The target is phosphoglycolate phosphatase from unclassified Paracoccaceae.

Target sequence: MIRGLVFDKDGTLFDFKTTWNAWSAGLIRRFSNGDPDREAALAAAAHFDMARQSFLPSSPIIAGTNREAAEIFASVVTEHSVEELEDILMNATLDAPQAEVVPLADYFADLHARGFKTGVVTNDTEAGAMSHLRQARATKHLDFIAGFDSGYGAKPAPDPLLAFATRVGLAPAQIAMVGDSTHDLVSAKRAGMYRIGVLTGMADYDDLAPYADVVLPHIGHIVGHLQNIQND

Starting minibinder sequence: MTELERLLFEALRLRDRLFDLLYEQSQRDEPDPEIEARLDRAFRRFEEVIEATARVPGGEAFAAIFREHYQALQRQRRR

Co-folded model of the target and the binder:
Amino acid sequence: MIRGLVFDKDGTLFDFKTTWNAWSAGLIRRFSNGDPDREAALAAAAHFDMARQSFLPSSPIIAGTNREAAEIFASVVTEHSVEELEDILMNATLDAPQAEVVPLADYFADLHARGFKTGVVTNDTEAGAMSHLRQARATKHLDFIAGFDSGYGAKPAPDPLLAFATRVGLAPAQIAMVGDSTHDLVSAKRAGMYRIGVLTGMADYDDLAPYADVVLPHIGHIVGHLQNIQND
Amino acid sequence: MTELERLLFEALRLRDRLFDLLYEQSQRDEPDPEIEARLDRAFRRFEEVIEATARVPGGEAFAAIFREHYQALQRQRRR
């Protein structure tokens, strides 16, 4: 019976592919400074659809440089130099929230209420993982958070997953590793854990299926899956 | 797929390959020259992709993250 869940961060808890679009919408809103005419002008200049939060294929920004993007925004936001806007563009994503695959605070609270032990093991730094998880308000019920620099090694070594198992007092056979890459699933196999692939990263089903016990659309399907395999 | 998405995909693949190669080398009693050559090539390609990522709009924050990973992986390699 699975009693523990350990998750990768990028592509598993956070949607890596859509974060840039959400960041761009936030930036346009920030530069508009509450002025809807400026917001419309910025979105038009960028060829960005605010309602869909995506660039149109015609966008001059998609294939251009940071400098070119700054020049476009400077045509509307005249209180900043092109150099200032370029610096802002280069640094603004450092503080931006990552796009959550599901509402993570509620998700981990529900897992906790169901009696699961939970952890995050990422090949990002521990500080980066903590920053992203805190912004999502997801740290309250996490029993373990480790980056590659936490002192437990890095995936594909099993060591950081086994560190989670030790921390929460579970045998590896009682734990599922959840990840979006073969790297996560290889680490889980080496640790003797159940292997759940998810499709919210860059890998597709055919990439993951040979390495996984199951491949699910996203982490929201995990509880239902576990209930099914325990009843069947 | 946007240019940024392609670069991020390639950066993630290269980072994963570096972790794989470092793990394989850690399992040897002595450094394997073939693994070292693969590490050299993967590190060079990773650096190239990171800098290309920095040059596209929205890429600098991701490039900064991967530069940190690059440096930490190089330190791990030297141990």

All structures and binding outcomes here are computed, not measured.

## Step 1

Where is a binder with D to E at position 16 and P to E at position 57 predicted to land relative to the starting design?

Result: Below it. Neither design docks convincingly, so contacts cannot explain these substitutions in helix 1 and a loop.

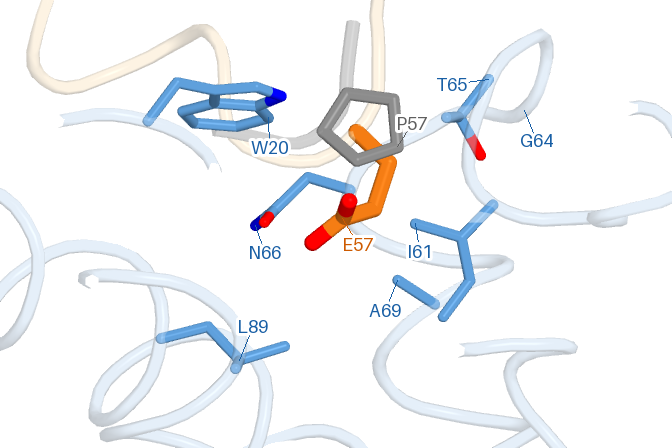
P to E at position 57 near target G64 and N66, with the old side chain gray, the new one orange and target residues blue. These views use one predicted model apiece and draw its polar contacts as dashes; the description keeps to bonds found in a majority of the models.

## Step 2

True or false: V to I at position 56 with E to S at position 60 is expected to outperform the starting design.

Result: False, they roughly tie. These loop and helix 3 substitutions leave the placement uncertain and are not kept.

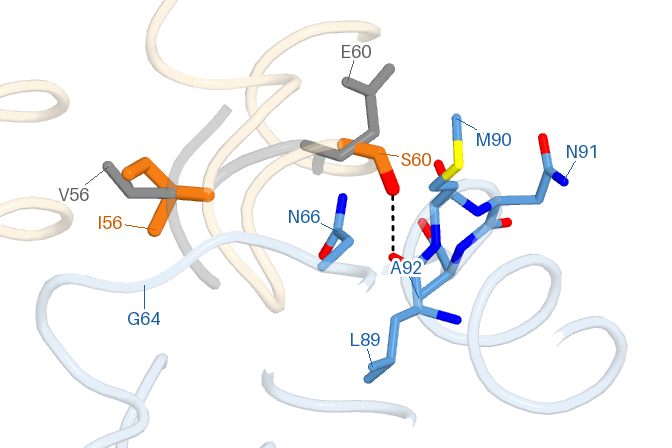
V to I at position 56 and E to S at position 60, with target N66 and M90.

## Step 3

Does predicted binding get worse or better with F to L at position 19 and F to V at position 62?

Result: Worse, most likely. Replacing aromatic rings in helices 1 and 3 with smaller hydrophobic groups yields no reliable interface.

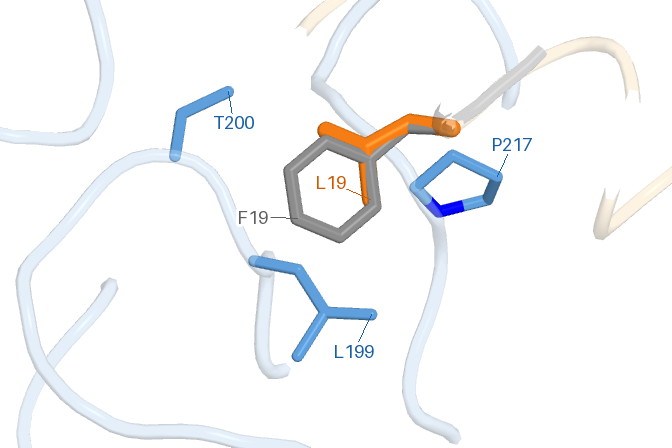
F to L at position 19 near target L199, T200 and P217, with the old binder overlaid on the new pose.

## Step 4

Does computed binding rise after L to F at position 8, F to A at position 19 and A to E at position 61?

Result: No, it falls. Docking remains uncertain, and the effects of these substitutions in helices 1 and 3 cannot be separated here.

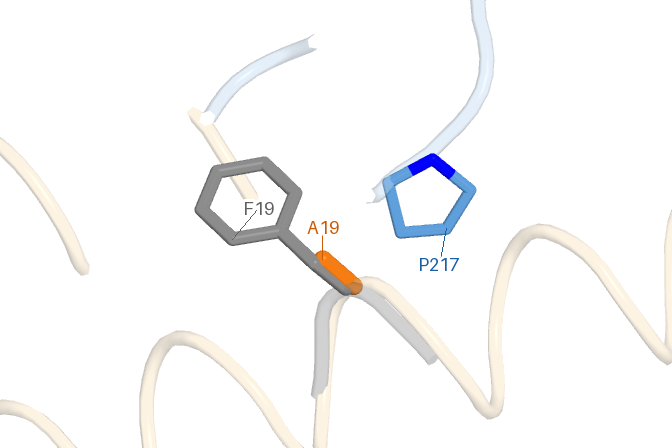
F to A at position 19 near target P217, with the old binder overlaid on the new pose.

## Step 5

Is predicted binding gained or reduced with E to M at position 5?

Result: Reduced. Helix 1 trades a charge for a hydrophobic side chain, with no dependable contacts to explain the loss.

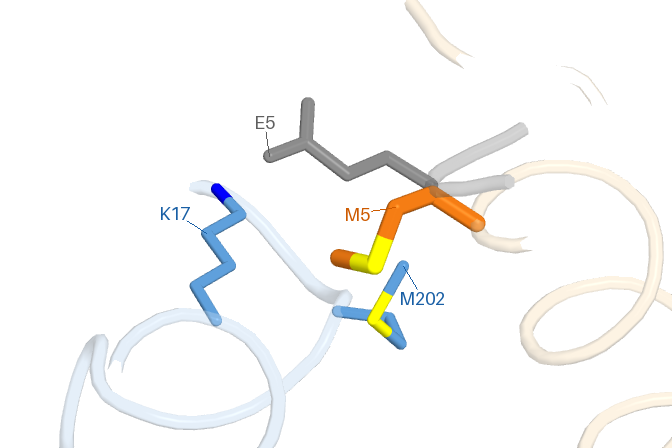
E to M at position 5, with target K17 and M202.

## Step 6

Does D to G at position 16 improve modelled binding?

Result: No, it makes it worse. Glycine may destabilize helix 1, but glutamate also features in a loss here, and neither variant offers trustworthy contacts. The starting design stays.

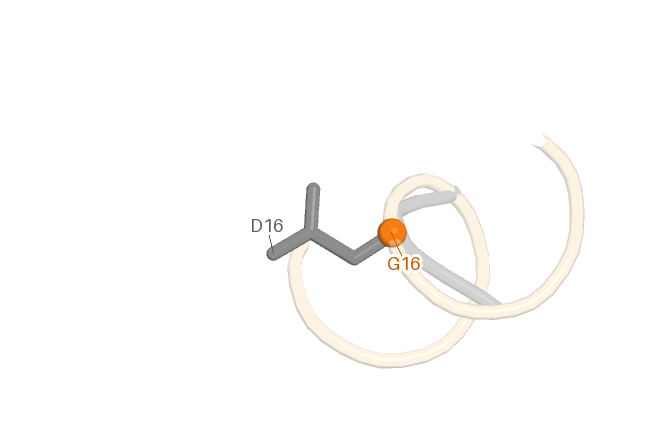
D to G at position 16, with the old binder overlaid on the new pose and no target residue close enough to draw.

## Step 7

Where is F to A at position 19, alone, predicted to land relative to the starting design?

Result: Far above it, becoming the best design so far. The binder now adopts a well-defined pose, with A19 in helix 1 against target N123 and F148. A methyl group probably allows a close approach that the phenyl ring obstructs. Step 4 includes the same substitution, so F8, E61 or both evidently cancel its benefit.

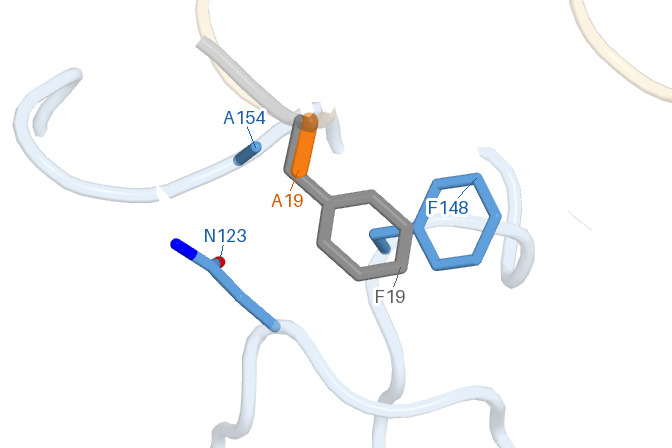
F to A at position 19 near target N123, F148 and A154, with the old binder overlaid on the new pose.

## Step 8

True or false: adding D to A at position 20 and E to P at position 60 is expected to beat the best design so far.

Result: True, by a wide margin, and both are kept. In helix 1, D20 rests against target P156, whereas A20 only grazes target A154, K155 and P156. In helix 3, P60 retains E60's contact with target M90 and adds target N66 and L89. Its nonpolar ring plausibly suits methionine and leucine better than a carboxylate does, though neither substitution is tested alone.

Elsewhere, binder M1 meets target M202, and binder P57 meets target A69. Binder D16 now hydrogen bonds to target N123 through backbone, while binder A61 and F62 lose contact with target W23.

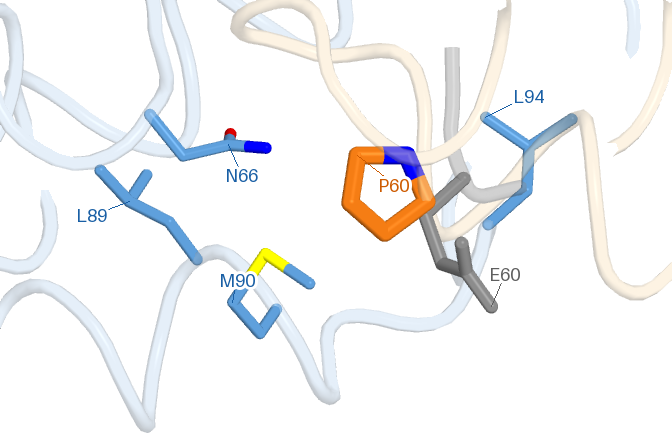
E to P at position 60, with target N66, L89 and M90.

## Step 9

Is predicted binding worse or better with P to A at position 57, I to Q at position 65 and H to N at position 69?

Result: Better, most likely, and all three carry forward. Loop residue P57 lies against target I61, G64, T65 and A69; A57 instead forms a backbone-to-backbone hydrogen bond with target G64, perhaps using the amide hydrogen that proline lacks. In helix 3, I65's packing against target L94 gives way to Q65's glancing contact with target Q98 and H132. Binder N69 preserves H69's hydrogen bond to target D124, without the packing.

Binder G58 also gains a backbone hydrogen bond with target N66, and binder A61 and F62 return to target W23. A better-seated loop may explain the gain, but no single substitution can take credit.

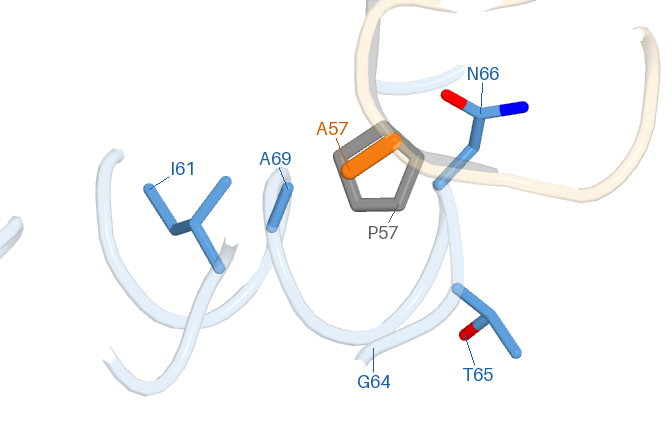
P to A at position 57, with target I61, G64, T65, N66 and A69.

## Step 10

Does computed binding rise after L to I at position 8, A to V at position 20 and V to T at position 56?

Result: No, it falls sharply, and the pose becomes uncertain. Beforehand, binder L8 touches target F16, binder A20 skims target N123 and A154 to P156, and loop residue V56 shares a backbone hydrogen bond with target N66. Isoleucine and valine branch near the backbone and may strain or crowd helix 1, though the polar T56 could also contribute.

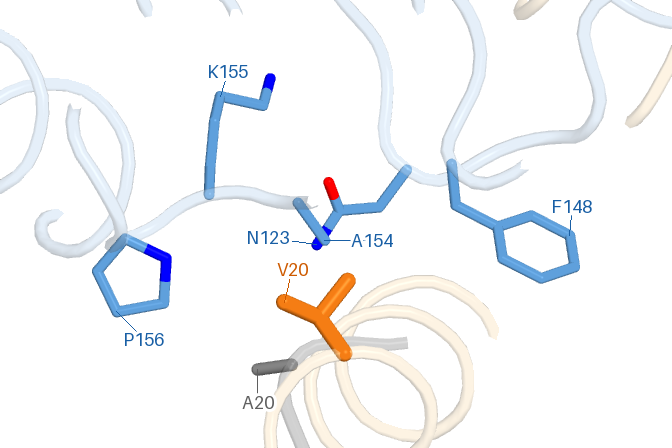
A to V at position 20 near target N123 and P156, with the variant overlaid on the earlier pose.

## Step 11

Is modelled binding gained or reduced with R to Y at position 55?

Result: Greatly reduced. R55 in helix 2 pairs its backbone with that of target N66, while the variant has no settled placement. Tyrosine could form the same hydrogen bond, so this contact does not explain the loss.

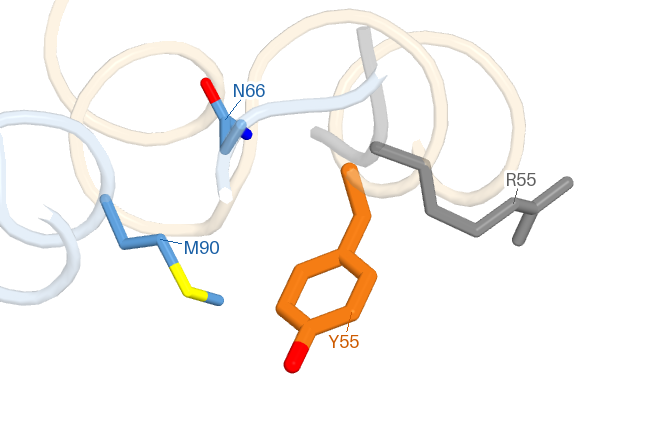
R to Y at position 55 near target N66 and M90, with the variant overlaid on the earlier pose.

## Step 12

Does E to D at position 3 improve predicted binding?

Result: No, it makes it far worse, and reliable docking disappears. Binder E3 only brushes target I62, hardly accounting for such a drop. Aspartate's weaker preference for helices might unsettle helix 1.

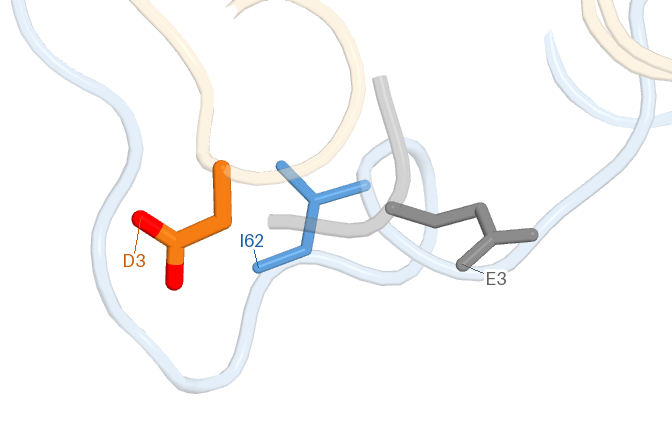
E to D at position 3 near target I62, with the variant overlaid on the earlier pose.

## Step 13

Where is L to V at position 22 with R to H at position 55 predicted to land relative to the best design so far?

Result: Far below it, without a clear pose. L22 in helix 1 has no persistent target contact, so valine might act through the binder's fold. Binder R55, backbone partner of target N66, is again replaced by a ring, suggesting that its charge or flexibility matters.

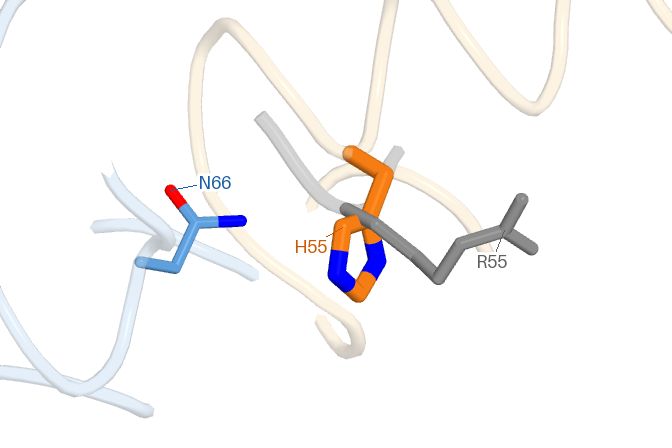
R to H at position 55 near target N66, with the variant overlaid on the earlier pose.

## Step 14

True or false: A to L at position 57, P to M at position 60 and A to K at position 72 are together expected to outperform the best design so far.

Result: False, they underperform badly, and the pose changes. Binder L57 loses A57's hydrogen bond to target G64 and merely grazes target N66. Binder M60 lies against target T19, replacing P60's contacts with target N66 and M90. In helix 3, A72 meets target F148, whereas K72 finds no steady partner. The larger side chains may not fit the earlier arrangement.

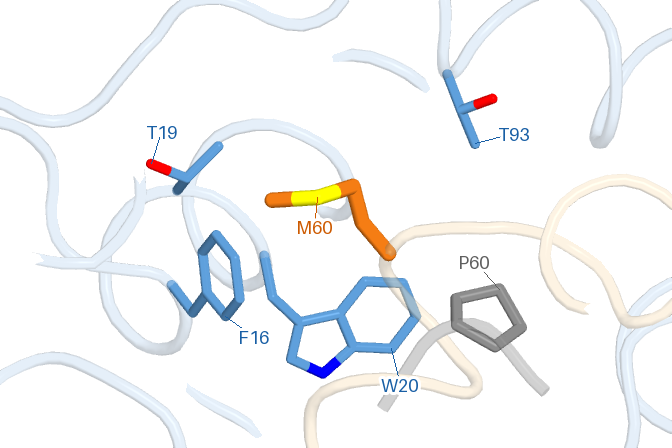
P to M at position 60 near target F16, T19 and W20, with the old binder overlaid on the new pose.

## Step 15

Does predicted binding get worse or better with R to I at position 15, D to Y at position 16 and A to R at position 61?

Result: Much worse, most likely, with no credible pose. In helix 1, R15 forms salt bridges with target D10 and D124 despite the nearby positive target K9, and D16 hydrogen bonds with target N123 and H183. Binder A61 sits against target W23. Isoleucine cannot form salt bridges, and tyrosine and arginine may crowd their sites; any of these could contribute.

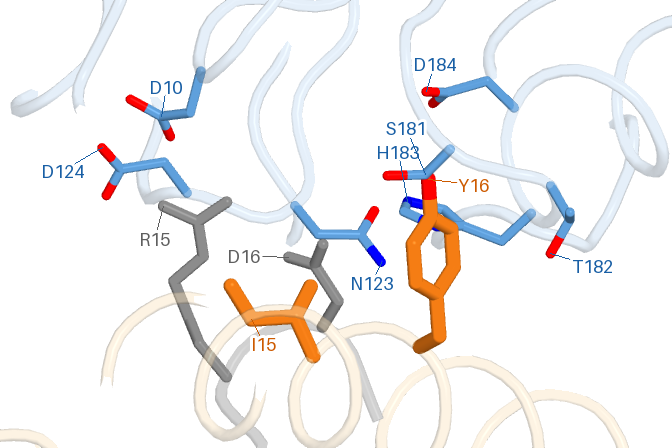
R to I at position 15 and D to Y at position 16 near target D10, D124 and H183, with the variant overlaid on the earlier pose.

## Step 16

Does computed binding rise after R to W at position 15, L to V at position 22 and Y to H at position 23?

Result: No, it falls steeply, leaving the docking unresolved. All three lie in helix 1. Tryptophan cannot replace R15's salt bridges, and V22 recurs from step 13. Binder Y23 contacts target G153 and A157 and hydrogen bonds to target D159, which the shorter histidine may not reach. The individual effects remain unknown.

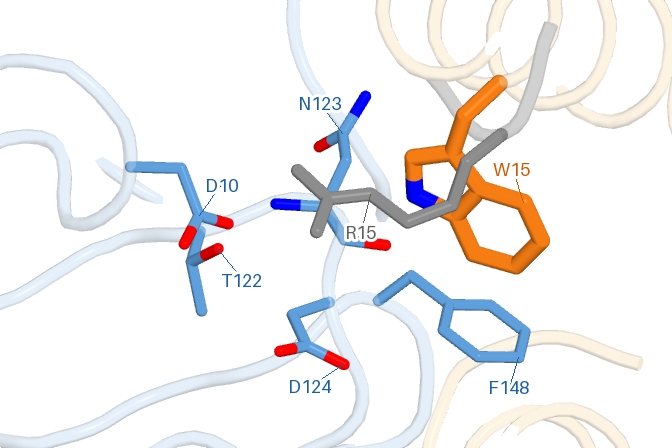
R to W at position 15 near target D10, D124 and F148, with the variant overlaid on the earlier pose.

## What the predictions favor

The best design overall comes from step 9 and is predicted to bind far better than the start, with a confidently modelled interface. It carries A19, A20, A57, P60, Q65 and N69.

Final sequence: MTELERLLFEALRLRDRLAALLYEQSQRDEPDPEIEARLDRAFRRFEEVIEATARVAGGPAFAAQFRENYQALQRQRRR

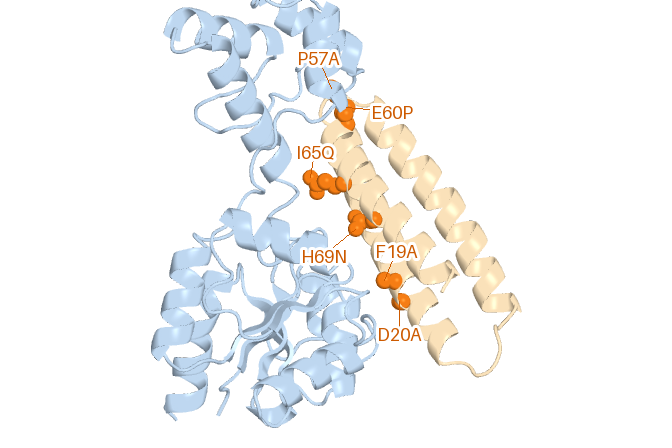
The final complex, with the target pale blue, the binder pale orange and side chains that differ from the start as orange spheres.

Along helix 1, the predictions favor a small residue at position 19 against target N123 and F148, the only gain isolated to one substitution. Around it, they favor positive R15 for target D10 and D124, polar D16 for target N123 and H183, and Y23 reaching target D159. Hydrophobic binder L4, L8 and L12 cover target W20 and F16.

Binder positions 54 to 58 hold target G64 and N66 through backbone hydrogen bonds, with R55 and A57 preferred. In helix 3, the favored pattern is compact P60 against target M90, nonpolar A61 and F62 against target W23, polar N69 beside target D124, and small A72 against target F148.

The predictions discourage removing the charge at binder position 15 or adding bulk at positions 19, 20, 57, 61 and 72, although most of that evidence comes from combined substitutions. They also disfavor aromatic rings at position 55 and even the conservative E to D at position 3.